# Designing a minibinder for a Campylobacter cytochrome c family protein

The binder covers a broad surface of strands, loops and an acidic helix on a cytochrome c family protein from Campylobacter hyointestinalis. All structures and binding outcomes here are computed predictions, and none has been measured.

Target sequence: MYFGSPAMVLKENSQSKIVKFEGYFDSTNPNVLYATKSFKLPLVESKNLTKNGEKASIELELPNTNLTSDQALAWEDSGDIFYDKCTKCHGTHAPKEFDMLSWEGLYVSMKDRAQPTDNQEMQILRYLYAHANDGILEEK

Starting binder, 65 residues: SREERRRLRRERRAAGREEYEENRDAIREAFRNGNATISGGTVFIDDFEDIPAREVDASAYLPPQ

Predicted complex (target, then binder):
Amino acid sequence: MYFGSPAMVLKENSQSKIVKFEGYFDSTNPNVLYATKSFKLPLVESKNLTKNGEKASIELELPNTNLTSDQALAWEDSGDIFYDKCTKCHGTHAPKEFDMLSWEGLYVSMKDRAQPTDNQEMQILRYLYAHANDGILEEK
Amino acid sequence: SREERRRLRRERRAAGREEYEENRDAIREAFRNGNATISGGTVFIDDFEDIPAREVDASAYLPPQ
Repeated sequence: MYFGSPAMVLKENSQSKIVKFEGYFDSTNPNVLYATKSFKLPLVESKNLTKNGEKASIELELPNTNLTSDQALAWEDSGDIFYDKCTKCHGTHAPKEFDMLSWEGLYVSMKDRAQPTDNQEMQILRYLYAHANDGILEEK
Repeated sequence: SREERRRLRRERRAAGREEYEENRDAIREAFRNGNATISGGTVFIDDFEDIPAREVDASAYLPPQ
């Protein structure tokens, strides 16, 4: 599972939900479900993706304690890393200002100054891609 | 503080995961027996860790269209 991945709730009880993830698969990574055709936003990894053409989906039962309906909470840690590491200077840009490809290029120049760890880098890029203007999330 | 809130959320998730694992069969039986609500809306994965997910065909638990 990848943090912040959105899913549609189909059924629930007091302890867990049955949810559906929808997206795309890349034939070079056939077990990874991606949010968009860019293949920059993995959602879920599974051997049992339901595939139809280039689209894929999976239905999973997940514990309620690993889910939130609050988008801001799900992306809080990654957002905090981005704003702490990459926007200390004037001219801070909102994630919606650029598409994923542009953010990838801009991140290369920010990385030299920010000096993130590999884990921080993954969280920053995932945050930016998800909130980009061609991403999957509304700005919060 | 924000750090304390994150710590409490992480602790709550770990405790909930343990309870879920102890009750897996009962939870699965509840879905099979219809002790569940059909719902909608969007949720988000709230952790990096391996989540004890079970693959299901959710259509087996929904009423016919």

Each design is made from and compared with the parent sequence, meaning the best binder up to that point.

## Design 1

Q: True or false: R2V strengthens predicted binding to the target.

A: False; predicted binding is essentially unchanged. Arg2, in the binder's helix, forms salt bridges with target Glu76 and Asp80, whereas valine makes no lasting contact. Binder Arg5, Arg6 and Arg9 face the same acidic patch and may cover the loss. The parent sequence stays.

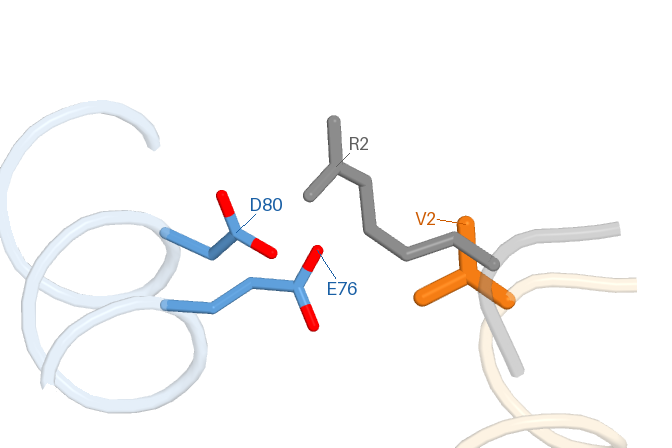
R2V near target Glu76 and Asp80, with the old side chain gray, the new one orange and target residues blue. Dashes in these pictures mark polar contacts in a single prediction; the description keeps to bonds found in a majority of the models.

## Design 2

Q: Could A30R cost the binder some of its grip?

A: Yes, the predicted grip loosens, and the change is dropped. Ala30, in the helix, only grazes target Asn13. The variant has no reliable modelled pose, so it is only a guess that a long, charged side chain crowds this spot.

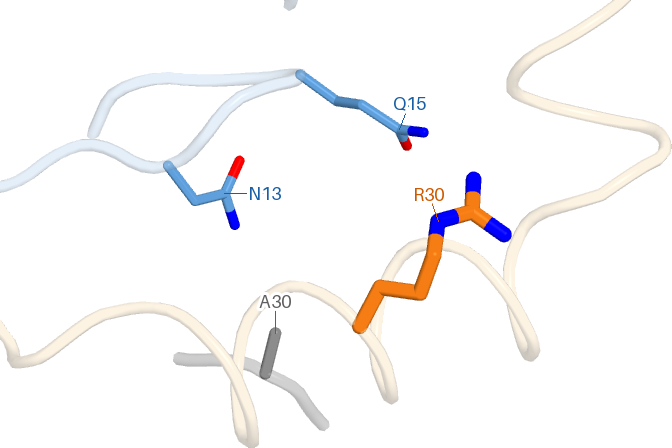
A30R overlaid on the parent's pose, with target Asn13 and Gln15.

## Design 3

Q: Does V43R with R54K compromise recognition of the target?

A: Yes, predicted recognition suffers, and neither is kept. Val43, on the binder's strand, hydrogen-bonds backbone to backbone with target Ala7 and nestles against Val9, Lys17 and Leu67. Binder Arg54, in a loop, forms a salt bridge with target Glu61. Arginine seems ill suited to the largely nonpolar site at 43, but the variant cannot be placed reliably and either change could be responsible.

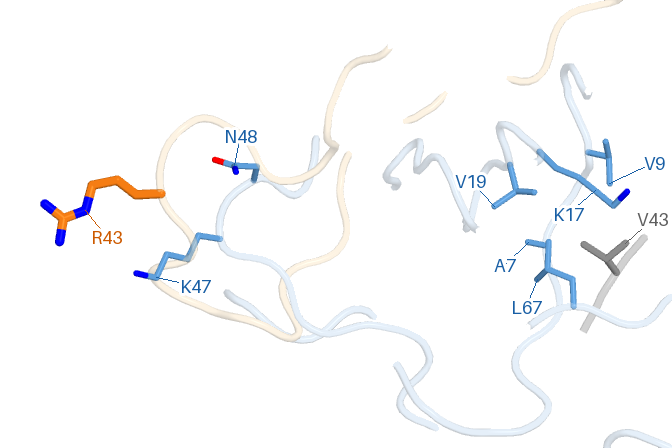
V43R overlaid on the parent's pose, with target Ala7, Val9, Lys17 and Leu67.

## Design 4

Q: Say whether Y61M raises binding.

A: It doesn't; predicted binding is flat. Binder Tyr61, in the tail, rests on target Ile18 and hydrogen-bonds to Lys11 through its backbone. Methionine gives up both and merely brushes target Glu61, suggesting that the tail contributes little. Tyrosine stays.

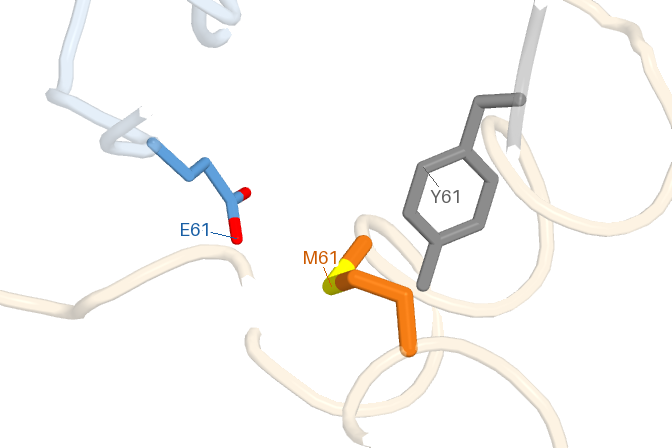
Y61M near target Glu61, with the old binder overlaid on the new pose.

## Design 5

Q: Is the R6N, I45L variant a poorer binder than the parent sequence?

A: No, it is predicted to be equivalent, and is not adopted. In the helix, Asn6 loses arginine's salt bridges to target Asp77 and Asp80. On the strand, Leu45 keeps the backbone bonds to target Gly4 and Ser5 and the packing on Phe21, but leaves Met1, Tyr2 and Phe3. Binder Arg9 also loses its bridge to target Glu76, and Ala58 its contact with Glu59. The preserved strand pairing may explain the tolerance.

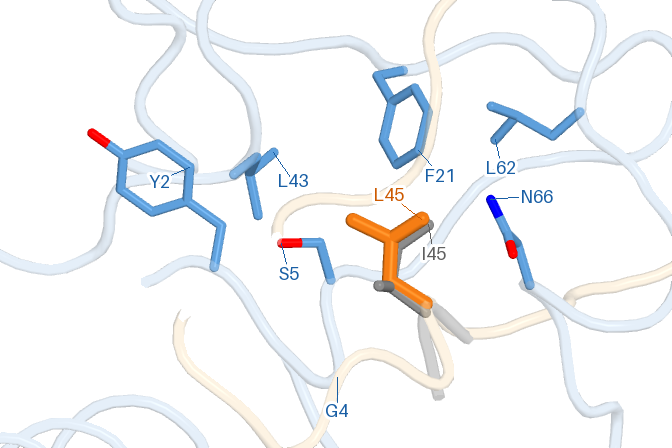
I45L with target Tyr2, Gly4, Ser5 and Phe21.

## Design 6

Q: Describe the predicted binding consequence of R12A.

A: None. Arginine and alanine at this helix position both just skim target Thr65, so there is apparently little to lose. The parent sequence stands.

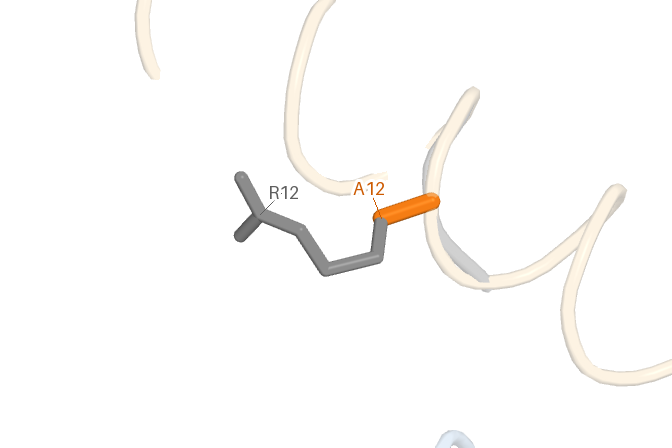
R12A, with no target residue close enough to draw.

## Design 7

Q: True or false: F44W with D47G strengthens binding.

A: True, predicted binding improves, and both enter the parent sequence. On the strand, Trp44 meets the same target residues as phenylalanine (Gly4, Pro6, Thr68, Ser69, Gln71 and Ala74) and keeps the backbone bond to Thr68. In the next loop, Asp47 grazes target Phe3 and Asn66, and glycine only Phe3. The larger ring may fill its site better, or glycine may relax the loop; the contacts do not decide.

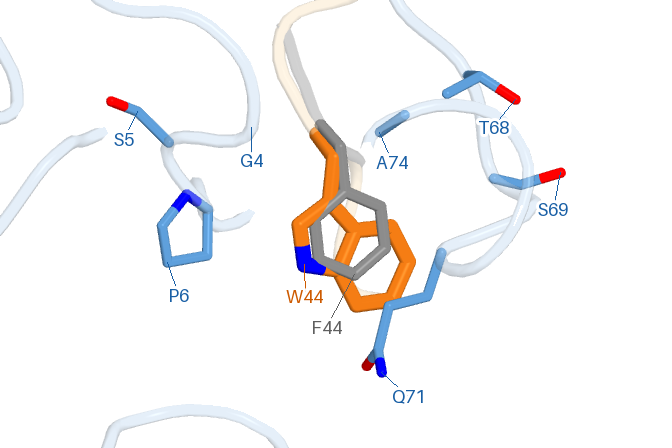
F44W with target Gly4, Pro6, Thr68, Gln71 and Ala74.

## Design 8

Q: Could R6D with G16V weaken the binder's hold?

A: Yes, the predicted hold loosens sharply, with no dependable pose, and both are discarded. In the helix, Arg6 pairs with target Asp77 and Asp80, while Gly16 lies lightly against Thr65. Since asparagine is tolerated at 6, repulsion from the new aspartate is a plausible cause, though valine's bulk could also matter.

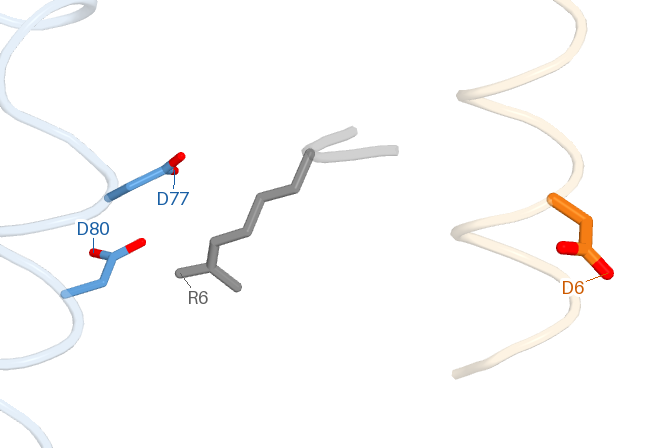
R6D overlaid on the parent's pose, with target Asp77 and Asp80.

## Design 9

Q: Does I38V compromise recognition?

A: No, predicted recognition is unaffected. Either side chain in this binder loop leans on target Lys11, so isoleucine's extra carbon seems dispensable. With no gain, Ile38 remains.

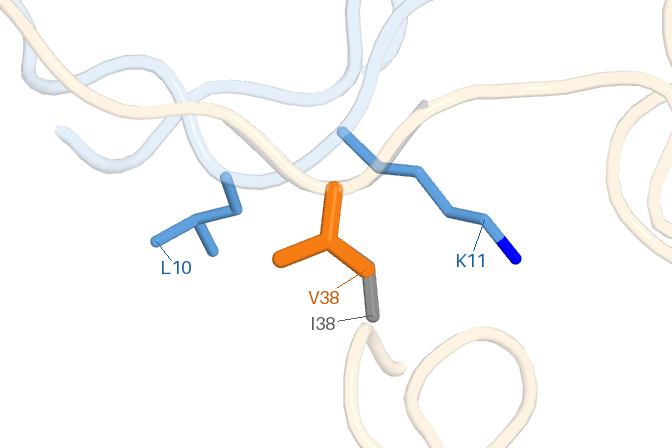
I38V with target Leu10 and Lys11.

## Design 10

Q: Say whether W44Y with R54I raises binding.

A: It doesn't; it lowers predicted binding greatly, and neither is retained. Tyrosine puts a smaller, hydroxyl-bearing ring where Trp44 lies against target Pro6 and Ala74. Isoleucine cannot make Arg54's salt bridge to target Glu61. No trustworthy pose emerges, and the two effects cannot be separated.

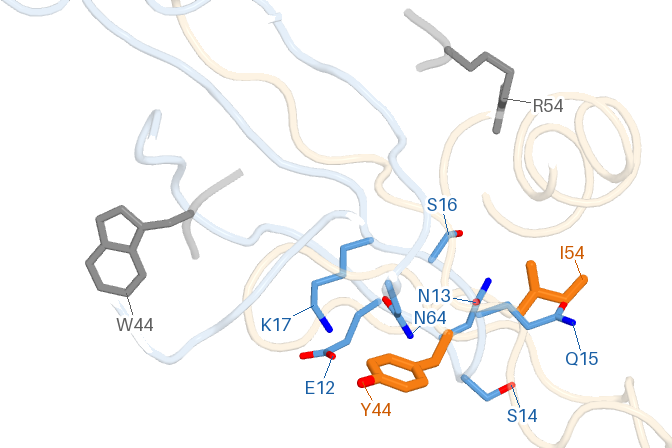
W44Y and R54I overlaid on the parent's pose, with target Glu12 through Lys17 and Asn64.

## Design 11

Q: Is the R54F variant a poorer binder than the parent sequence?

A: Yes, it is predicted to be far poorer, and is set aside. Arg54 engages target Glu61 through backbone, packing and charge, whereas the variant has no well-defined pose. In this parent sequence, an uncharged ring may leave that glutamate short of a partner.

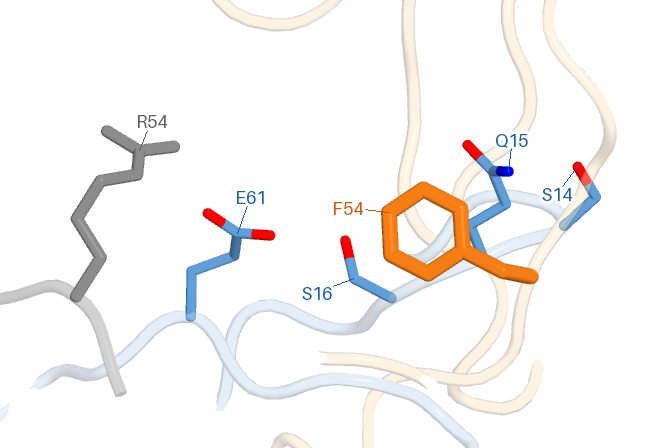
R54F overlaid on the parent's pose, with target Gln15 and Glu61.

## Design 12

Q: What is the predicted binding consequence of Y20P?

A: Decline. It is steep, the pose becomes uncertain, and tyrosine stays. Binder Tyr20 hydrogen-bonds to target Glu61 and lies against Pro63. Proline lacks both hydroxyl and aromatic ring, and probably also distorts the helix it sits in.

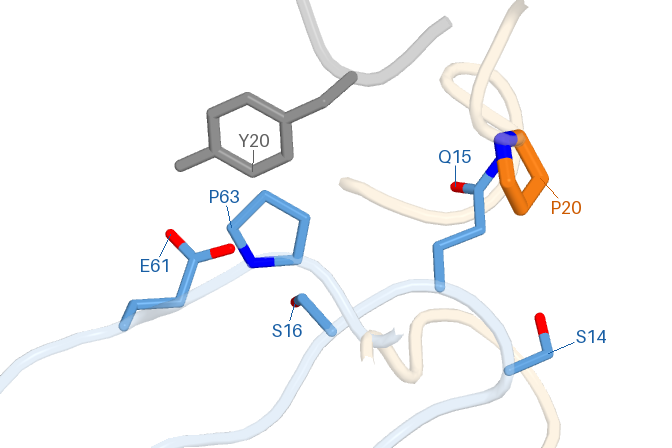
Y20P overlaid on the parent's pose, with target Glu61 and Pro63.

## Design 13

Q: True or false: R2D with F31T strengthens binding.

A: False; predicted binding gets much weaker, and both are rejected. Phe31, late in the binder's helix, touches target Lys11 through Asn13, Ser16 through Ile18, and Glu61, a surface threonine seems too small to cover. Asp2 replaces salt bridges to target Glu76 and Asp80 with a like charge. Without a credible pose, either remains suspect.

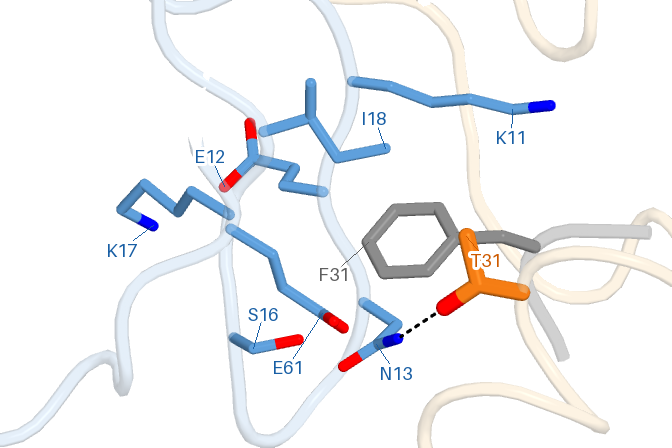
F31T with target Lys11, Asn13, Lys17 and Ile18.

## Design 14

Q: Could R28M with R54I cost the binder some of its grip?

A: No, the predicted grip tightens, and both join the parent sequence. In the helix, Arg28 has no stable target contact, whereas Met28 settles against target Glu61. Ile54 keeps the backbone bond to Glu61 but loses the salt bridge and packing. That bridge is therefore not always needed. Met28 may compensate, and the decline in Design 10 may reflect W44Y or the absence of Met28.

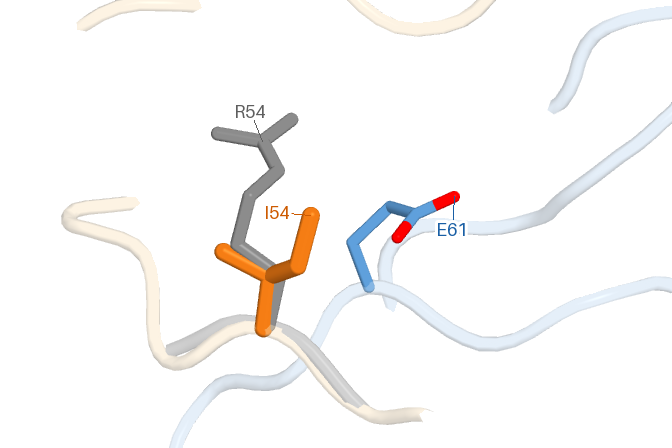
R54I with target Glu61.

## Design 15

Q: Does I54Y compromise recognition?

A: No, predicted recognition improves, and Tyr54 is carried forward. Like isoleucine, it holds target Glu61 only through the backbone. The gains lie elsewhere: binder Arg24 forms a salt bridge with Glu61, Ala53 meets target Leu62, and Asp46 adds a hydrogen bond to Asn66. Tyrosine may help seat the loop. Given phenylalanine's result in Design 11, the hydroxyl or the presence of Met28 may matter.

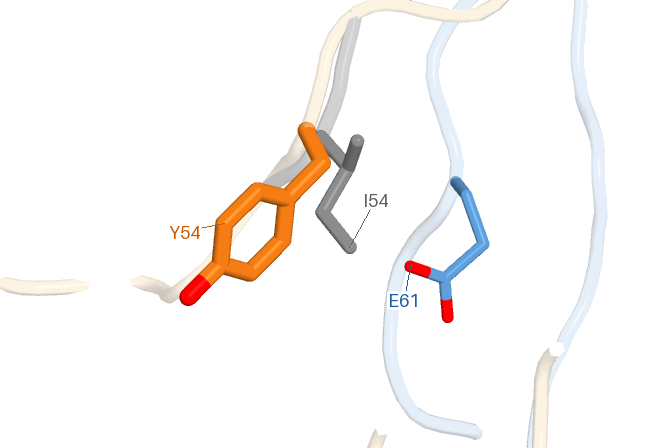
I54Y with target Glu61.

## Design 16

Q: Say whether Y20F with W44F raises binding.

A: It doesn't; predicted binding falls steeply, with no reliable pose, and the parent sequence stays. Phe20 lacks the hydroxyl that bonds to target Glu61, and Phe44 offers a smaller ring to Pro6 and Ala74. The starting binder docks with Phe44, which casts suspicion on Y20F without isolating it.

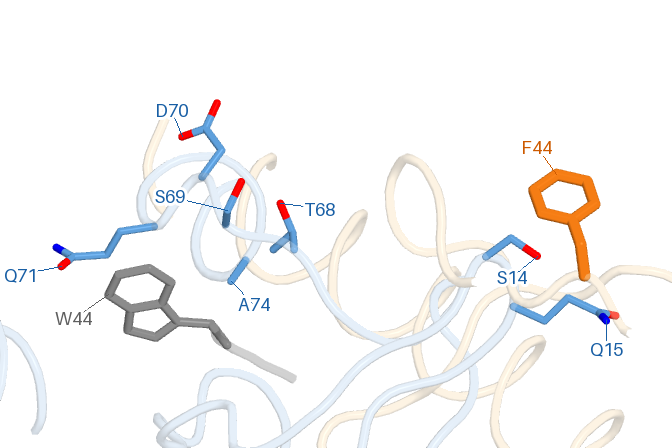
W44F overlaid on the parent's pose, with target Thr68, Ser69, Gln71 and Ala74.

## Design 17

Q: Is the Y20W, A53V variant a poorer binder than the parent sequence?

A: Yes, a much poorer one in the prediction, and it is not kept. Tryptophan enlarges the ring beside target Glu61 and Pro63 and removes Tyr20's hydroxyl. Valine adds bulk where binder Ala53 meets target Leu62. Either might disturb the fit, but the pose is too uncertain to tell.

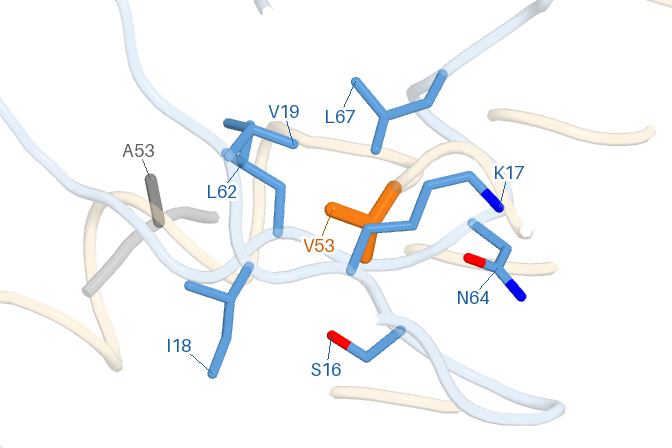
A53V overlaid on the parent's pose, with target Leu62, Asn64 and Leu67.

## What the predictions favor

Design 15 is the best overall. It carries R28M, F44W, D47G and R54Y, has a confidently modelled interface, and is predicted to bind far better than the starting binder.

Final sequence: SREERRRLRRERRAAGREEYEENRDAIMEAFRNGNATISGGTVWIDGFEDIPAYEVDASAYLPPQ

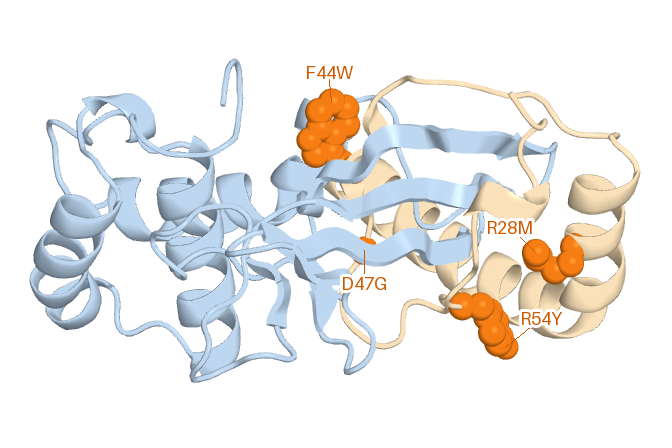
The final complex, with the target pale blue, the binder pale orange and changed side chains as orange spheres.

The predictions favor a binder strand that pairs with the target's N-terminal strand, with compact Val43, a large aromatic at 44 and isoleucine or leucine at 45. Binder Phe31 covers the patch around target Lys11 and Ile18.

Around target Glu61, they favor Tyr20's hydrogen bond, Arg24's salt bridge, Met28's packing and the backbone bond from 54, where tyrosine does best alongside Met28. Binder arginines 2, 5, 6 and 9 complement the target's acidic helix, although 2 or 6 can be neutral.

The predictions argue against arginine at 30, proline at 20 and phenylalanine at 54 while Arg28 remains. Acidic residues at 2 or 6, arginine at 43, a small residue at 31 and other rings at 20 also look best avoided, though each is tested only alongside another change.